Mutating a minibinder against an S41 family peptidase

Our target was an S41 family peptidase from Bacillales: MELKEKHERLLDENHAERENWTQILALYEYGETDDGQEVRFRFYQKVDYQPVYSVRKLNEETLLMTMTDFADSDSIIRMMDEHKDLLESMENWIIDVRVNYGGGDASYFNLLPYLMPEEGAELADPDEKMLFNCTEANSRRQLESVKEQIKGVKDEQTLVFLSVWQREWERNRGKGFVEFDFSEFFPDTFVKGKSEPKSIIVMTDVFCGSAGDSFVEACKKSSKITVMGRPTAGLNDYANLAIQRWDEGYELWYPTSRLSRIDHGRGMTGVGIEPHIYIPWTPLHLEEDVDLAAALKLVDSNLPTY

Our starting point was a 66-residue minibinder: FFYYFVYLKRRGDDDDTVMLQLEGEHDDDRVIRIKDSLGHEIIIIQDDDDDFELIILYDDDDRRRR

Co-folded model of the target and the binder:
């Protein structure tokens, strides 16, 4: 009743409010997808989208970090360098990835020492494989893409990843589905962390996908981290997008890898990465940041237990 | 073999980006059929080497000339 009444008011007010309702309607429909070939999600993307990589102090003990994609590792490193004193001193972090359009997993690797506990956590699943479809066309497109991605990148971990990427696509060209050897990029998947921060809340929503899904999965392996909000998009079963272009001006962006878990019925497509603490979305989210308020309450209750 | 999700985008029109969940695994279909916001029927055909072909069919009766 209340939800429907508020919904109708938002539809009637102005263009910006109708755009907000488009996002609400997409949220309502994420759990009830059509089985056909129709759109499951509708991304609203403004022409002037600018990524956000920010850190700000919320109080004497807690910072808020926001990352709206993982497409620019150099900017994330710069954010970390600019706020190093806060990162090293705040007992609690709240990380907002409720909107995160993904990108490259290397973009968050410099965060891992803060995210993992001092005793460490294993980030690899030994039973899981990523299988790359190395057709001639996919290899060509991925090799073209890596040449563009290298331009201007300064982050050493990202450069190692791109070097491995280029080698593996080239040497496996035409072989169909294969595993890549990422050991040069990620030689030790057991990651030890710092004592600080002591507690981390990661806020999630359906607009967190691709590398955002992978980030949240990695976060869930850390004893320091509680994930809260709604499930992520569940877009990392199929990953590593290539682009087919046509002279008519259309582009098709499609995945070139799959995780072996889907072969065994354990895929996340249609599911998403589930939070530890589910917060249902309601129209109240349009008026207040319900998730952030819950996260702040949790870090207050998680301060030294007895 | 079809992918579960693809993004179809028109260059110079970022407002019409569509993410599709595809079910090609089940049916061995290599044909994806989409109707864009302008009423064009867009057919994407995947070959064995993952080269995609694009076919655009105009709506019967609108600003799309026949």

At the site, the binder's first strand paired with the target's backbone at Gly249, Glu251 and Trp253. Hydrophobic binder side chains covered target Trp246, Tyr250, Leu252 and Tyr254, and an acidic binder loop faced target Asn138, Arg140 and Arg141. All structures and binding outcomes here were computed, and none was measured. Each design was made from the best one so far, which we'll call the template.

1. For L8N, predicted binding to the target was steady. In the first strand, Leu8 had rested against target Tyr250, whereas the polar asparagine found no lasting partner. The binder shifted and its Phe1 and Phe2 gained contacts, perhaps offsetting the loss. The template stayed.

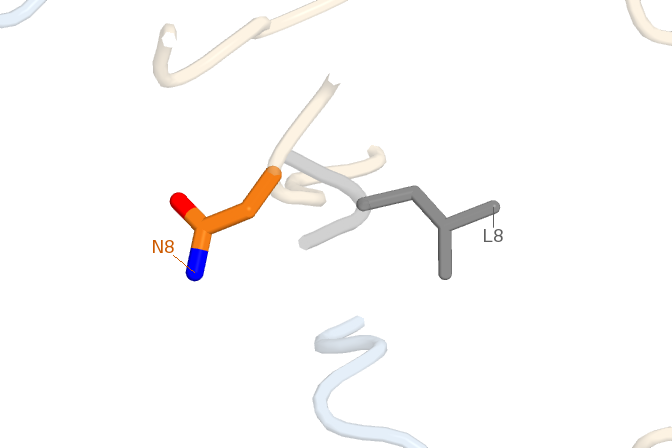
L8N, with the old binder overlaid on the new pose, the old side chain gray and the new orange; target residues, blue in close-ups, were too distant to draw. Here and below, any dashes link polar atoms that lie close in one sampled model; the description keeps to bonds found in a majority of the models.

2. The L20R+E53I change was neutral for predicted binding and was not kept. Arginine gave up the second strand's hydrophobic contact from Leu20 to target Val39, while position 53 only grazed target Trp246 either way. A new salt bridge from binder Arg11 to target Glu251 may have compensated.

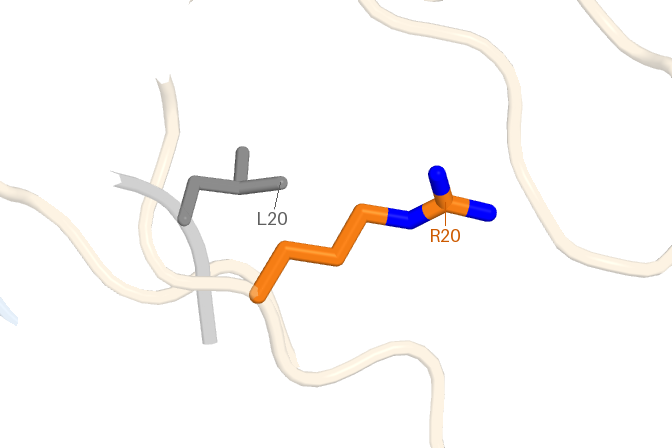
L20R, with the old binder overlaid on the new pose and no target residue near enough to draw.

3. R33A, when placed in the template, left modelled binding about where it was. The pose moved, but neither side chain at this third-strand position held on to the target. Arg33 stayed.

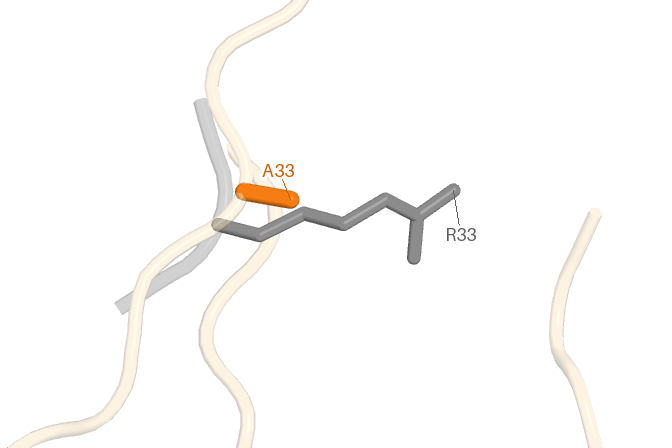
R33A, with no target residue near enough to draw.

4. Introduced into the binder, D51E gave an improved predicted affinity. This loop residue kept its salt bridges to target Arg140 and Arg141 and now also touched target Ala137. Glutamate's extra methylene probably supplied reach while preserving the charge. This became the template.

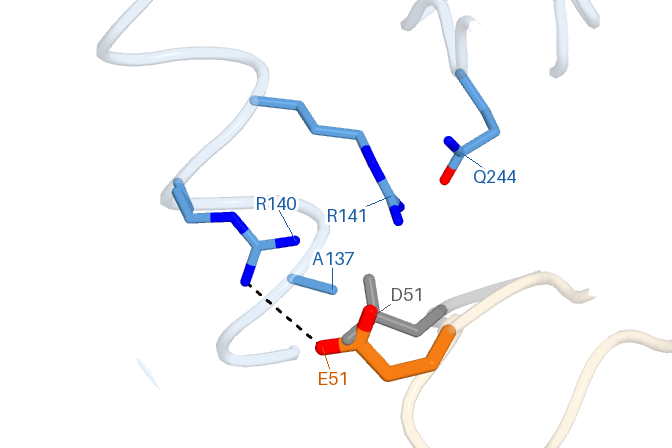
D51E with target Ala137, Arg140, Arg141 and Gln244.

5. For Y7W, computed binding held steady. Both rings lay against target Leu241 and Trp253, and the backbone hydrogen bond to the latter persisted, so the larger ring seemed to add little. The template kept Tyr7.

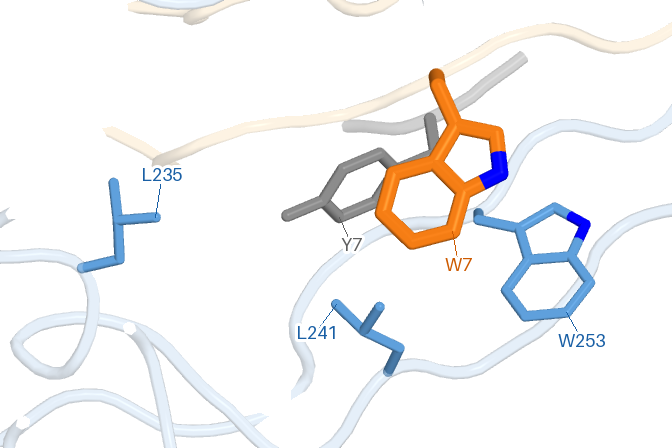
Y7W with target Leu235, Leu241 and Trp253.

6. The V6M+L54I change helped predicted binding, and both mutations were carried forward. Met6 covered target Leu252 and Tyr254, as valine had. In the fifth strand, Ile54 retained target Trp246 and Tyr250 but let go of Glu248. The pose shifted, bringing binder Phe2 onto target Ile262. The reshaped side chains may have fitted this hydrophobic patch better, though neither was tested alone.

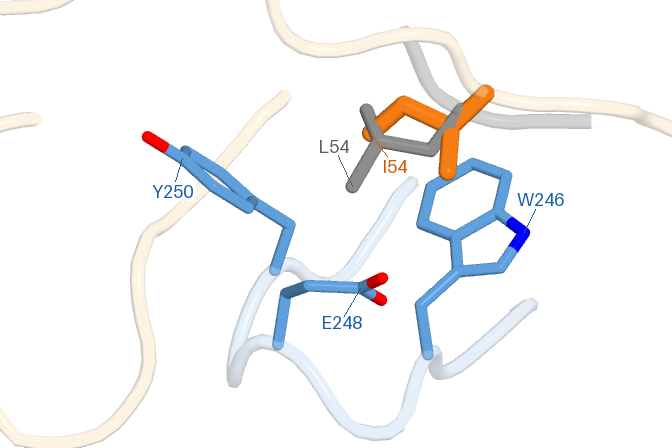
L54I with target Trp246, Glu248 and Tyr250.

7. F5Y+R11I+V18L, when placed in the template, shifted predicted binding favorably. Tyr5 stayed on target Leu235. Ile11 kept the backbone bond to target Gly249, added contact with target Glu251 and removed a positive charge near target Arg245. Leu18 settled against target Phe41 and Phe43, where valine had only brushed the former. Less repulsion or fuller packing could explain the gain, and all three were kept.

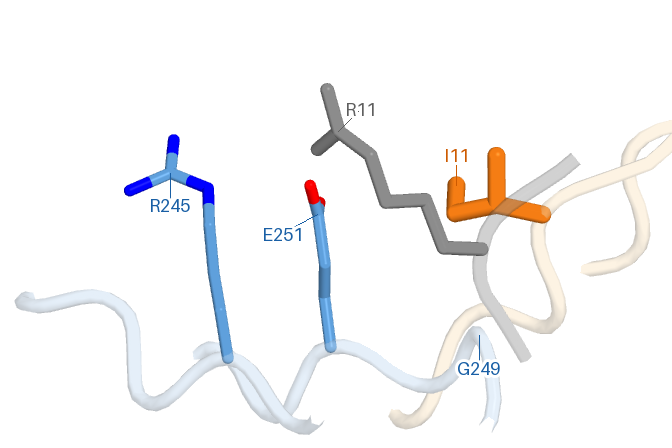
R11I with target Arg245, Gly249 and Glu251.

8. Introduced together, Y7W+H26P improved the expected affinity and gave us a new template. Trp7 kept target Leu241 and the backbone bond to target Trp253, but lost its packing on that residue. Neither histidine nor proline at loop position 26 engaged the target steadily, yet neighboring Glu25 gained target Tyr238 and Arg258. Since Y7W had been neutral, proline may have helped by shaping the loop, although that earlier test used a different template.

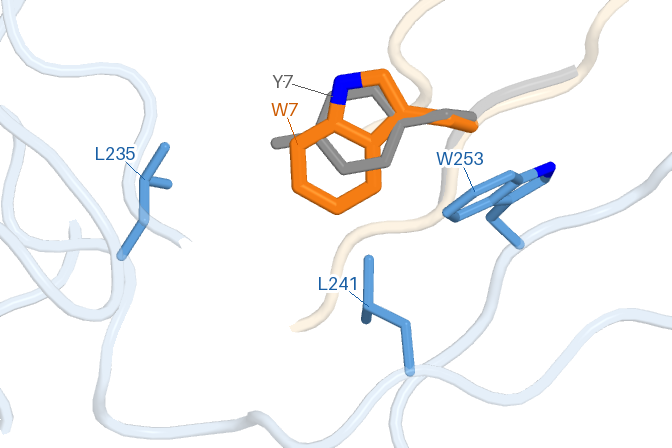
Y7W with target Leu235, Leu241 and Trp253.

9. For D49Q, predicted binding was essentially unchanged, and Asp49 stayed. Both loop residues touched target Thr135 and hydrogen-bonded to it through their backbone, which suggested that the charge mattered little here.

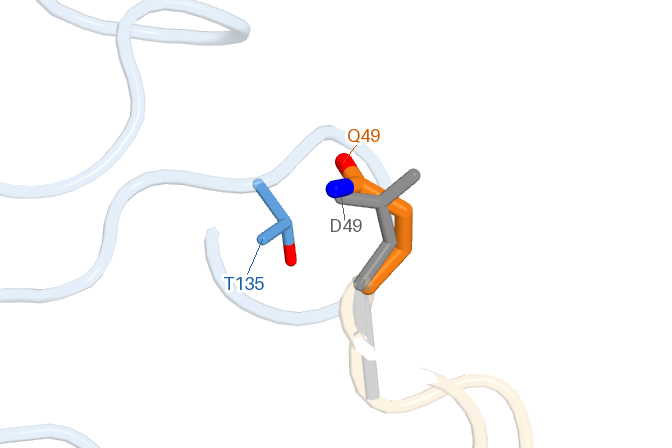
D49Q with target Thr135.

10. The I32L change hurt modelled binding and was dropped. In the third strand, Ile32 had sat against target Val39, whereas leucine only skimmed target Glu32 and Thr33. Binder Val31 also lost its backbone bond to target Asp34. Isoleucine branches close to the backbone and favors strands, so shape probably mattered beyond hydrophobicity.

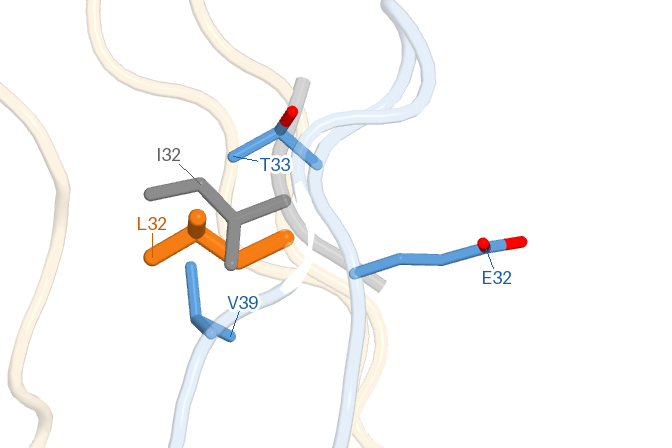
I32L with target Glu32, Thr33 and Val39.

11. K9A+L20S, when placed in the template, shifted predicted binding sharply for the worse and was discarded. Ala9 preserved the backbone bond to target Glu251, but the small, polar Ser20 lost target Val39. The pose moved, and binder Gln21 lost its backbone pairing with target Arg40. A loosened second strand was plausible, but L20R+E53I had lost the same Val39 contact without penalty, so that loss alone was no explanation.

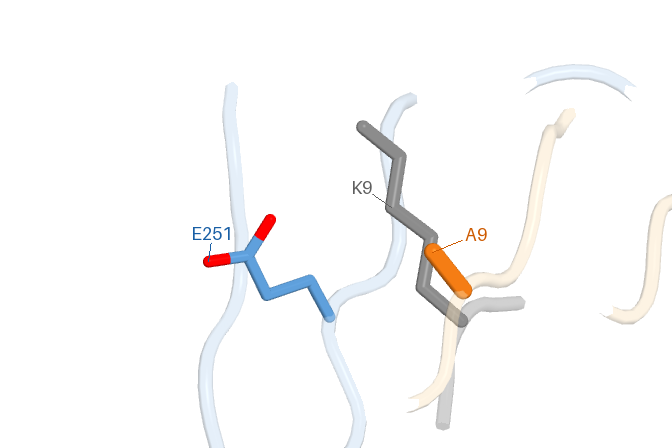
K9A with target Glu251, the old binder overlaid on the new pose.

12. Introduced into the binder, K9W+L22T severely compromised the computed affinity, and the template stood. Trp9 kept the backbone bond to target Glu251 and added contact with target Trp253. Thr22 lost leucine's hold on target Val39, and binder Glu25 left target Tyr238 and Arg258. Lost packing may have been responsible, but both large drops also removed Lys9, so the causes could not be separated.

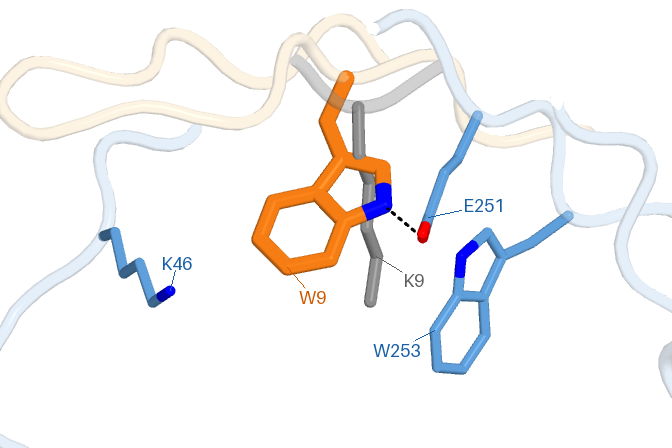
K9W with target Lys46, Glu251 and Trp253.

13. For D50N, predicted binding was higher, and the mutation was kept. The neutral amide made the same contacts as aspartate, with target Asn138, Arg141 and Tyr254, so local contacts did not explain the gain. In another loop, binder Pro26 came onto target Tyr238 and Pro255, and binder Asp27 onto target Phe177.

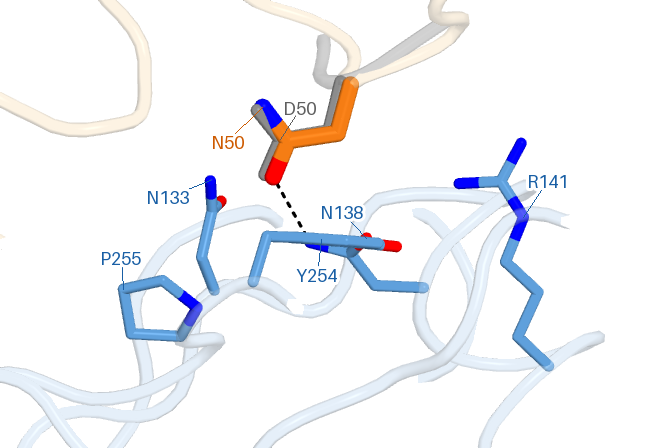
D50N with target Asn133, Asn138, Arg141, Tyr254 and Pro255.

14. The Y4F change was neutral for expected binding. The first-strand ring remained on target Tyr238 and also met target Pro255, while binder Tyr5 lost target Thr269. The hydroxyl appeared dispensable, but the template kept Tyr4.

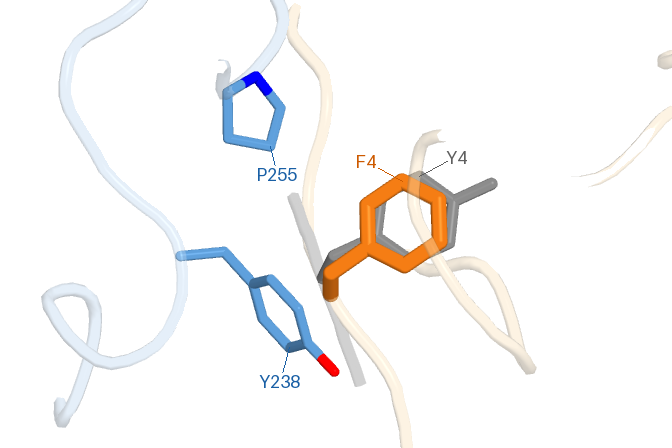
Y4F with target Tyr238 and Pro255.

15. Y4F+R10P+D49N, when placed in the template, shifted predicted binding unfavorably and was set aside. Phe4 again met target Tyr238 and Pro255, Pro10 still touched target Tyr250, and Asn49 kept the backbone bond to target Thr135. However, binder Asp36 lost its hydrogen bond to target Tyr250, and binder Glu25 and Asp27 lost packing. Proline, lacking a backbone NH, may have distorted the first strand.

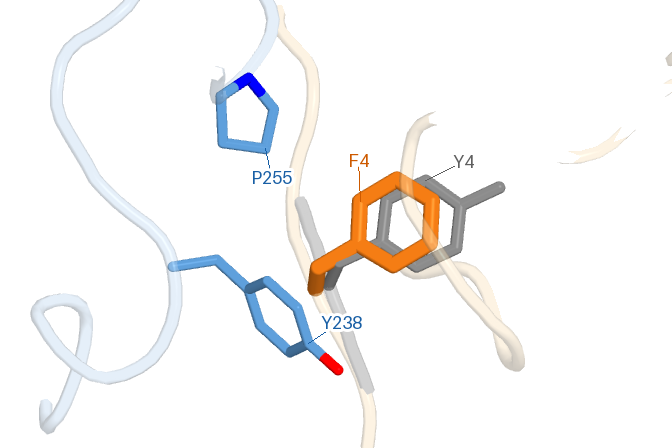
Y4F with target Tyr238 and Pro255.

16. Introduced into the binder, F2D+Y4F+D49N roughly conserved the predicted affinity, and the template stayed. Asp2 lost phenylalanine's contact with target Ile262, Phe4 met target Tyr238 and Pro255, and Asn49 only grazed target Thr135 and Ala137. The lost contacts seemed peripheral. Tolerance of Y4F+D49N here also pointed toward R10P as the previous design's liability.

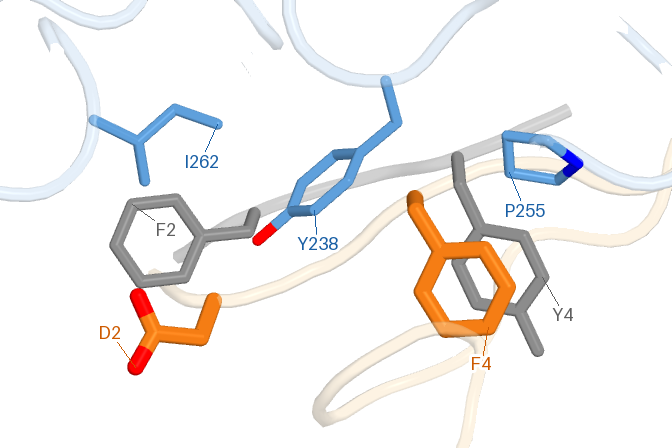
Y4F and F2D with target Tyr238, Pro255 and Ile262.

The best design overall was number 13, which carried F5Y+V6M+Y7W+R11I+V18L+H26P+D50N+D51E+L54I and was predicted to bind far better than the start, with a confidently modelled interface.

Its sequence was: FFYYYMWLKRIGDDDDTLMLQLEGEPDDDRVIRIKDSLGHEIIIIQDDDNEFEIIILYDDDDRRRR

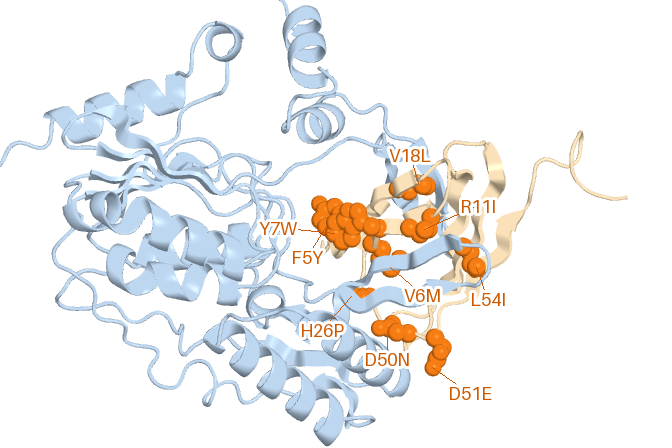
The final complex, with the target pale blue, the binder pale orange and side chains differing from the start as orange spheres.

So what did this target want? The predictions favored backbone pairing along three binder strands: positions 7, 9 and 11 with target Trp253, Glu251 and Gly249; 17, 19 and 21 with target Tyr44, Arg42 and Arg40; and 31 and 33 with target Asp34 and Glu32.

They also favored hydrophobic cover, with binder Met6, Phe52 and Ile54 over the patch around target Trp246 and Leu252, and binder Leu18, Leu20, Leu22 and Ile32 over target Val39, Phe41 and Phe43. Either aromatic ring tried served at binder positions 4 and 7. In the binder's loops, glutamate was preferred at 51, facing the target's arginines, and asparagine at 50. An uncharged Ile11 and a loop proline at 26 were favored as parts of combinations.

The predictions argued against leucine at binder position 32, probably against proline within the first strand, and most strongly against replacing Lys9 while putting a small polar residue at 20 or 22.